Side-chain changes in a nanobody against a PilZ domain-containing protein

The starting design is a 114-residue nanobody with no well-defined position on its target, a PilZ domain-containing protein from a Verrucomicrobiota bacterium. All structures and binding effects here are computed, not measured.

The target sequence, possibly one domain of the protein: MKRPNYFTGQLLSADDFTAEQDYHRGKQRRHNLLYHGFGVVQGLKVSTVNENRGSTVVVEPGFAIDSAGNEIQLCTRVEFHLPKSLTAIQVGIRFSERFCEPAPIVSDATALVSQPSRVQEGCEVLLGAVSVPQGSRAKHQGRGASVNILPLAHLVRTGCAWHVNRKFKAPHAH

The starting nanobody: QVQLVESGGGLVQAGGSLRLSCAASGSISDAIKMGWYRQAPGKQRELVAAIIGNIYTRYADSVKGRFTLSRDNAKNTVYLQMNSLKPEDTAVYYCNVLDYDEYWGQGTQVTVSS

Predicted starting complex, target first:
Amino acid sequence: MKRPNYFTGQLLSADDFTAEQDYHRGKQRRHNLLYHGFGVVQGLKVSTVNENRGSTVVVEPGFAIDSAGNEIQLCTRVEFHLPKSLTAIQVGIRFSERFCEPAPIVSDATALVSQPSRVQEGCEVLLGAVSVPQGSRAKHQGRGASVNILPLAHLVRTGCAWHVNRKFKAPHAH
Amino acid sequence: QVQLVESGGGLVQAGGSLRLSCAASGSISDAIKMGWYRQAPGKQRELVAAIIGNIYTRYADSVKGRFTLSRDNAKNTVYLQMNSLKPEDTAVYYCNVLDYDEYWGQGTQVTVSS
Repeated sequence: MKRPNYFTGQLLSADDFTAEQDYHRGKQRRHNLLYHGFGVVQGLKVSTVNENRGSTVVVEPGFAIDSAGNEIQLCTRVEFHLPKSLTAIQVGIRFSERFCEPAPIVSDATALVSQPSRVQEGCEVLLGAVSVPQGSRAKHQGRGASVNILPLAHLVRTGCAWHVNRKFKAPHAH
Repeated sequence: QVQLVESGGGLVQAGGSLRLSCAASGSISDAIKMGWYRQAPGKQRELVAAIIGNIYTRYADSVKGRFTLSRDNAKNTVYLQMNSLKPEDTAVYYCNVLDYDEYWGQGTQVTVSS
């Protein structure tokens, strides 16, 4: 792994600062994978609530490491309505990033242009099948939505009630 | 940006062997993780084998002792030697490289007939 070496009189660009960030992010992810592995570290318990008006899935707060070594923190409980059209659903969680906080830039064009000045880290709880993008139409994204989804639970519906499938074991990290 | 191209998949009899290759368009010597995942019809993608930090190779329990992951940095290529193949190994196999971004190949089909 390489990192920038700074010296007096050096000309710096955004690429140099990005390389600095990437180095440290890469070391953190490598550390996580080598020392802890990936999976649920704490919390992220999944349960179902079955009521007359419908069923919901509940995911409790917690912490995980995904298979890319990203740290996933769910700070607040999340709930989703379970669809009546399905009988089996997978619950997963993924690391996410969102560009935010527009800042102006200088441009050769006479129009004002802005770029996001911050990246907000977060996570997304997902219902449904998890797949790797296939073919030329689906590409792996470097920012935004990761295809690296950590499975938390499988849900099955018997009659009108949803249950957590106890035969599925979510991966765990240490 | 790194592009990954898999090859070496195909149809093989149970007990047979295949070697998968993944050619990268750029250097893989500093990758955080590189290896192979697979996805069988109706199942989620699972890790098969990965080299982490250029020093540790992790295998799925179902393939330990049968599969060997290796790399050739001069050719920017990752190999998966698959021996003693079983029908349960039938899947699309995806090459994966984690650098600062995560890269995936298009996949190569492996079919093991009984």

Numbering is sequential along each chain, not by an antibody scheme. Each round modifies the best design so far, called the parent, and is compared with it.

Round 1 makes E102→Y in CDR3, and predicted binding suffers. The change trades a negative charge for an aromatic ring, but neither version settles reliably on the target, so contacts cannot explain the loss. The starting design stays the parent.

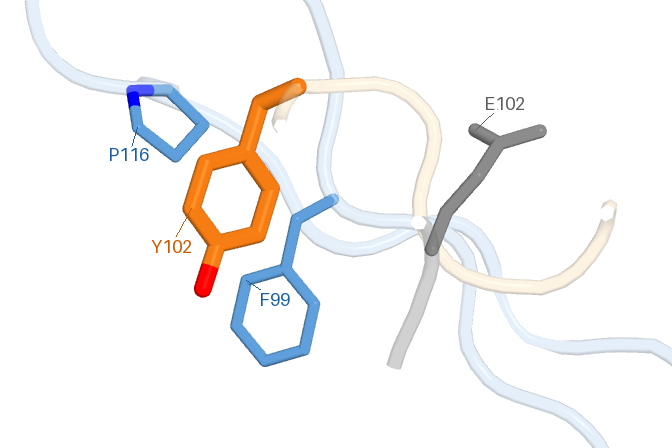
E102→Y near target F99 and P116, with the old binder laid onto the new pose, the old side chain gray, the new one orange and target residues blue. Each close-up shows one of several predicted models, with close polar atoms joined by dashes; only those that persist from model to model count as bonds in the text.

With I32→L/I52→L in round 2, binding is expected to decrease. Both changes, in CDR1 and CDR2 respectively, move a side-chain branch while preserving size and hydrophobicity. There is still no dependable interface to interpret, and both are dropped.

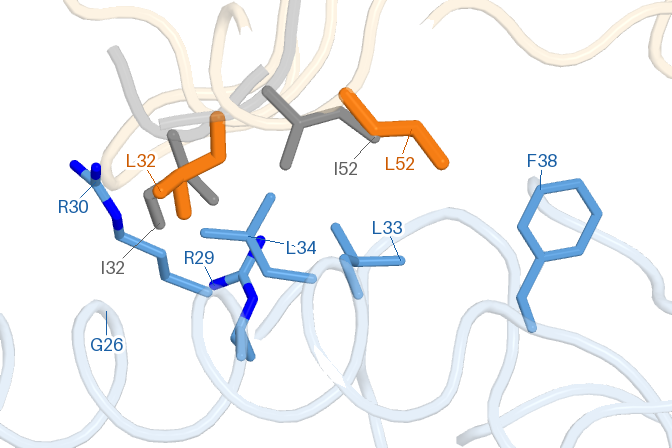
I32→L/I52→L with target G26, R29, R30, L33, L34 and F38.

For Y56→R/Y100→P in round 3, predicted binding improves greatly. The nanobody now has a defined place on the target. In CDR2, R56 lies against target L34 and hydrogen-bonds to its backbone, a job suited to arginine's long stem and polar tip. In CDR3, P100 rests on target D22, while its backbone hydrogen-bonds to target R29. Proline may help by stiffening the loop, though neither change is tested alone. The pair becomes the new parent.

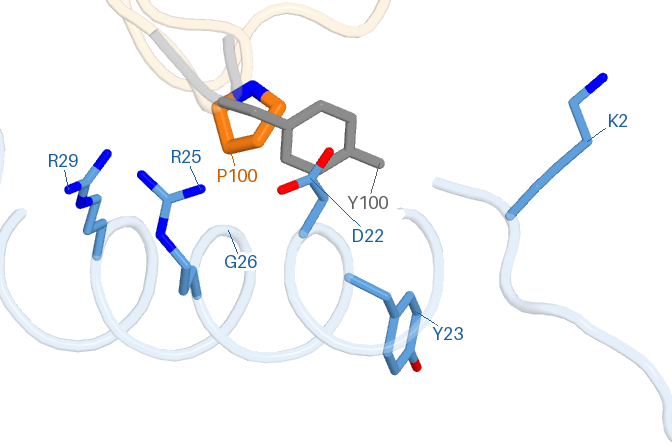
Y100→P with target D22, Y23, R25, G26 and R29.

Round 4's R58→E variant, modelled with the target, seems to bind about as well as the parent. This CDR2 arginine leans on target F38, whereas glutamate finds no lasting contact. Binder R56 meanwhile gains a hydrogen bond to the backbone of target L33, which may offset the loss. The parent keeps R58.

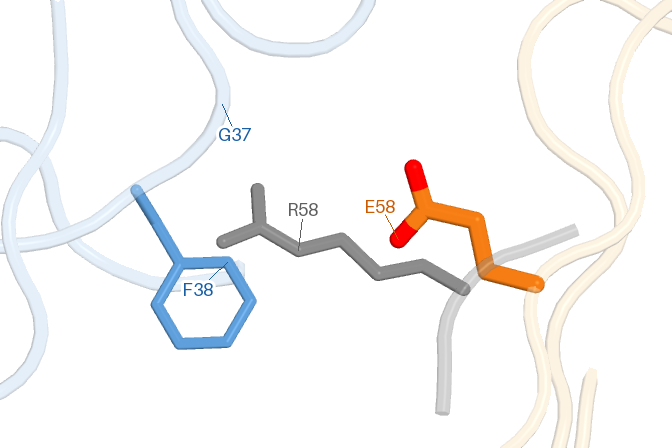
R58→E beside target G37 and F38.

Round 5 brings I32→L/G53→A, which weakens predicted affinity. Binder I32 sits against G26 and R30 on a target helix, while leucine meets R29, R30 and L33 instead. In CDR2, A53 presses on target L34, which glycine only grazes. Binder K33 gains contact with target S67, but P100 comes off target D22. The added contacts may come at the cost of the fit along the helix, and neither change is kept.

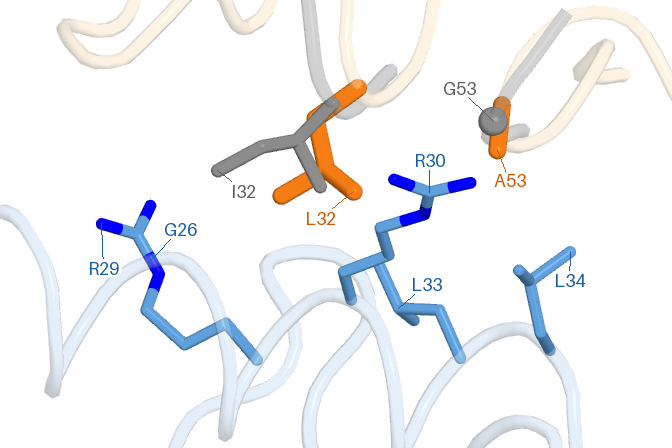
I32→L/G53→A with target G26, R29, R30, L33 and L34.

As for I32→L/L98→N in round 6, predicted binding suffers badly. In the parent, I32 meets target G26 and R30, and L98 in CDR3 rests against target A68. The variant cannot be placed with confidence, so there are no new contacts to show which change is responsible. The parent stands.

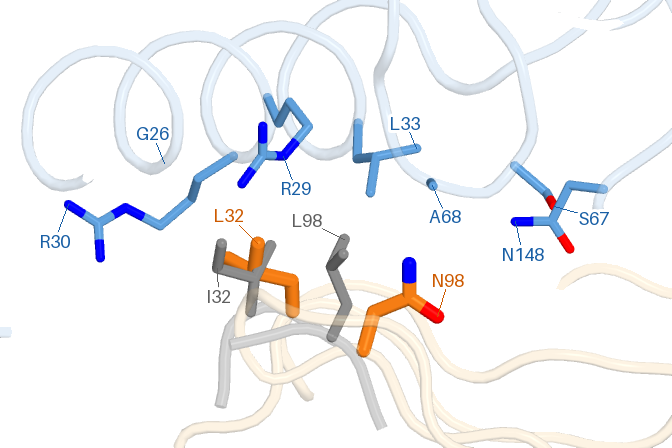
I32→L/L98→N with target G26, R30, S67, A68 and N148.

Once E102→N/Y103→N is made in round 7, binding is expected to fall sharply. Binder E102 hydrogen-bonds to target S146 and N148, while its neighbour Y103 has no consistent target partner. With two asparagines, the nanobody loses its defined position. A shorter, neutral side chain at 102 may fail to hold that target loop, or the tyrosine may support the shape of CDR3. Both changes are discarded.

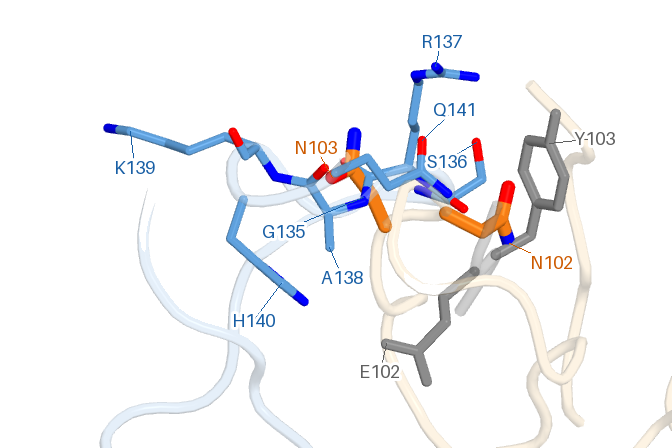
E102→N/Y103→N laid onto the earlier design's pose, beside target G135 through Q141.

For I32→M/I55→F in round 8, modelled binding deteriorates. M32 keeps target R30 but exchanges G26 for R29, and F55 in CDR2 only brushes target L34, where isoleucine sits snugly. Binder K33 gains contact with target S67, and R58 a hydrogen bond to the backbone of target F38. However, framework Q44 leaves target I149 and P100 leaves target D22, suggesting that the interface shifts to accommodate the new shapes. The parent is unchanged.

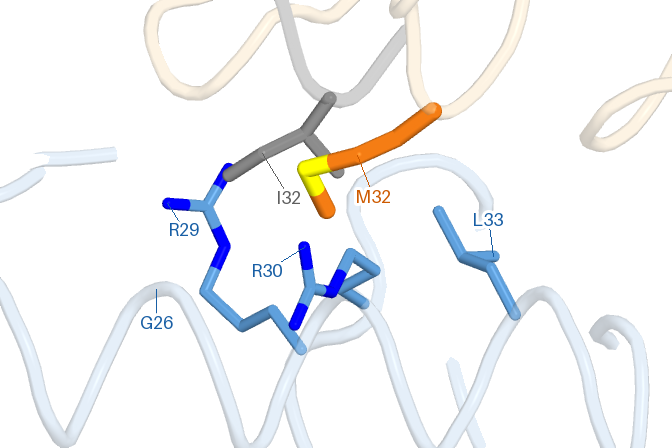
I32→M with target G26, R29, R30 and L33.

Round 9's M34→V variant is a stronger binder in the model. Neither methionine nor valine at this CDR1 position makes sustained contact with the target, so contacts do not explain the gain. The smaller, beta-branched residue might alter the nanobody's own packing and steady the loop that carries I32. V34 goes into the parent.

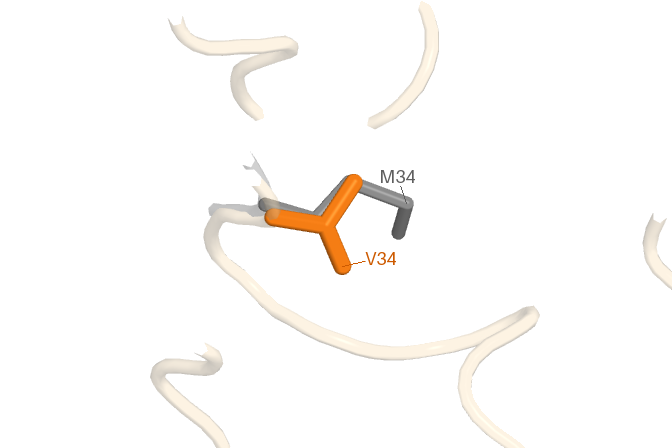
M34→V in the binder, with no target residue close enough to draw.

Round 10 tries I32→L alone, and it greatly weakens predicted affinity. Leucine keeps target R30 but gives up G26 for L33 and L34. Binder I52 and I55 both lose target L34, and P100 loses target D22. New hydrogen bonds from K33 to target S67 and from R58 to the backbone of target F38 do not compensate, nor does I52 reaching F38.

Here the loss belongs to a single change. Glycine leaves a shallow hollow on a helix face, and isoleucine, branching close to its backbone, plausibly fits the one at target G26 better than leucine does. The parent keeps I32.

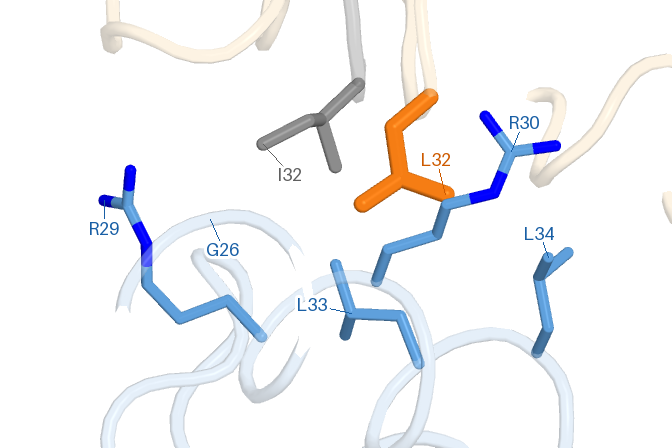
I32→L with target G26, R29, R30, L33 and L34.

With I32→K/D101→E in round 11, predicted binding suffers heavily. The parent's D101, in CDR3, forms a salt bridge with target R25, though it also lies near the like charge of target D22. The variant docks differently, and neither K32 nor E101 holds on to the target. Lysine is probably unwelcome near target R29 and R30, but its effect cannot be separated from that of the longer acid. Neither is carried forward.

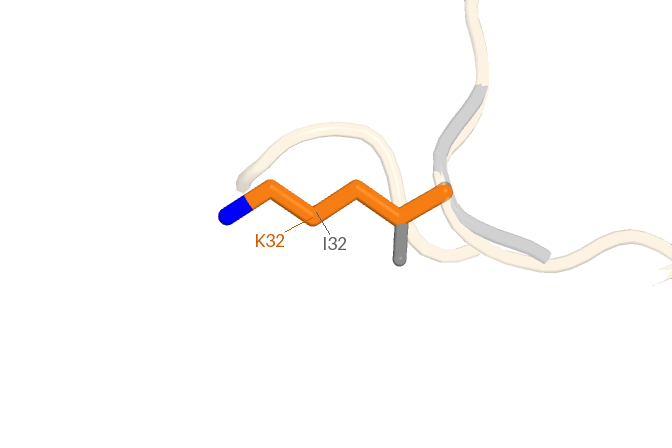
I32→K with the old binder laid onto the new pose and no target residue close enough to draw.

After I52→Y in round 12, binding is expected to drop far below the parent's. Isoleucine nestles against target L33 and L34, a natural match of aliphatic side chains, while the tyrosine variant has no reliable placement. The larger ring with its polar hydroxyl probably does not fit this patch. I52 stays.

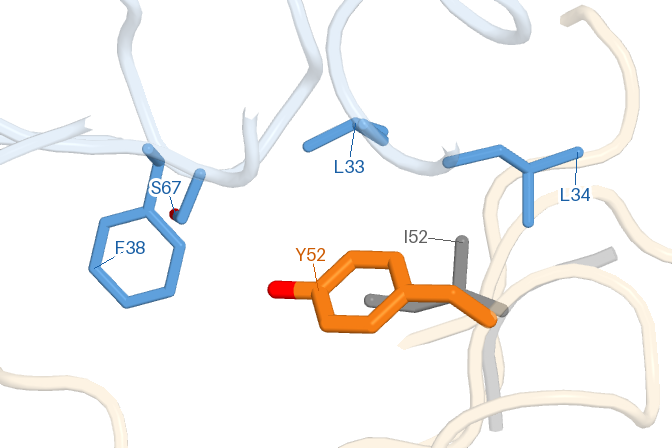
I52→Y with target L33, L34, F38 and S67.

For R56→E/D101→L in round 13, computed binding deteriorates. E56 only skims target L34, and its carboxylate cannot donate arginine's hydrogen bond to that backbone. L101 removes the likely repulsion with target D22, which it scarcely reaches, but also the salt bridge with target R25. Binder Y37 gains contact with target S67 and R58 bonds to the backbone of target L33, while E102 leaves target A68. The lost polar interactions may outweigh those gains, and the parent is retained.

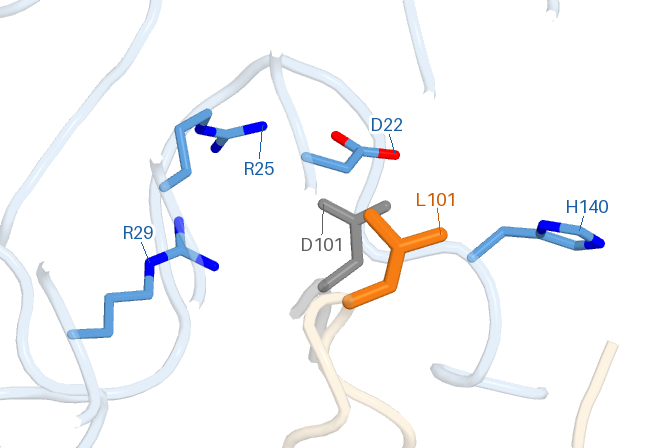
D101→L with target D22, R25, R29 and H140.

Round 14's I32→V/I52→N variant looks a much weaker binder in the model. The parent's isoleucines cover target G26, R30, L33 and L34, and without them no convincing pose emerges. Valine keeps the branching but is a carbon smaller, and asparagine offers a polar amide to two leucines. Either could be responsible, and both are dropped.

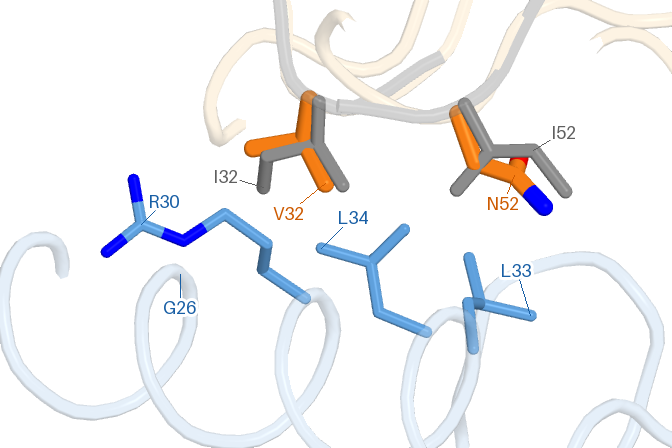
I32→V/I52→N laid onto the earlier design's pose, with target G26, R30, L33 and L34.

Round 15 brings K33→T/L98→N, which improves predicted affinity. In CDR1, threonine gives up lysine's hydrogen bond to the backbone of target S67 and makes only glancing contact with target L33 and S67. N98 rests on target A68, as leucine does. Binder E102 loses its contact with target A68 and its hydrogen bond to N148, but bonds to the backbone of target V147. The new pair may let CDR3 settle more comfortably, though neither change can be credited alone. L98→N also appears in round 6, so that loss probably owes much to I32→L. Both changes are kept.

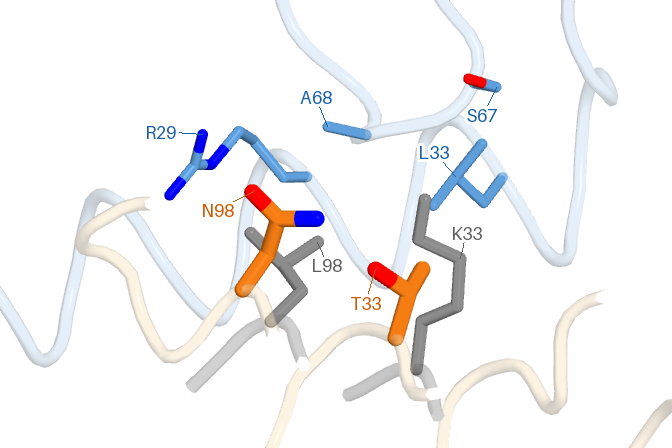
K33→T/L98→N with target R29, L33, S67 and A68.

The best design overall carries K33→T/M34→V/Y56→R/L98→N/Y100→P. It has a confidently modelled interface and is predicted to bind far better than the start.

Its sequence: QVQLVESGGGLVQAGGSLRLSCAASGSISDAITVGWYRQAPGKQRELVAAIIGNIRTRYADSVKGRFTLSRDNAKNTVYLQMNSLKPEDTAVYYCNVNDPDEYWGQGTQVTVSS

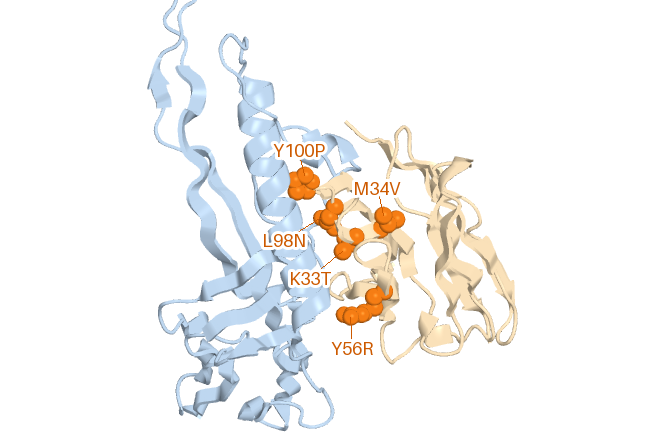
The whole final complex, with the target pale blue, the binder pale orange and side chains that differ from the start as orange spheres.

The predictions favor a binder that fits closely along the target's helical surface from D22 to L34. That means isoleucine at binder position 32 against target G26, R29 and R30, and aliphatic side chains at 52 and 55 on the patch formed by target L33 and L34. They also favor the pairing of R56, a long hydrogen-bond donor reaching the backbone of target L34, with P100 against target D22 and R29. Valine is preferred to methionine at binder position 34, and T33 with N98 to the original pair.

The rest of the modelled interface relies on E102, bonding to target S146 and V147, and on framework residues that no round tests. Binder Y37 hydrogen-bonds to target S67 and N148, Q44 engages Q90, G128 and I149, R45 and W104 lie against V147, and L47 covers F38. Binder position 58 tolerates a charge reversal.

The clearest things to avoid are leucine at 32 and tyrosine at 52, each predicted to be very costly alone. Every other variant replacing either isoleucine also fares worse, as do the pairs that remove I55, R56, D101 or E102, although the blame there is less certain. On this target, the predictions favor the right side-chain shape over hydrophobicity alone.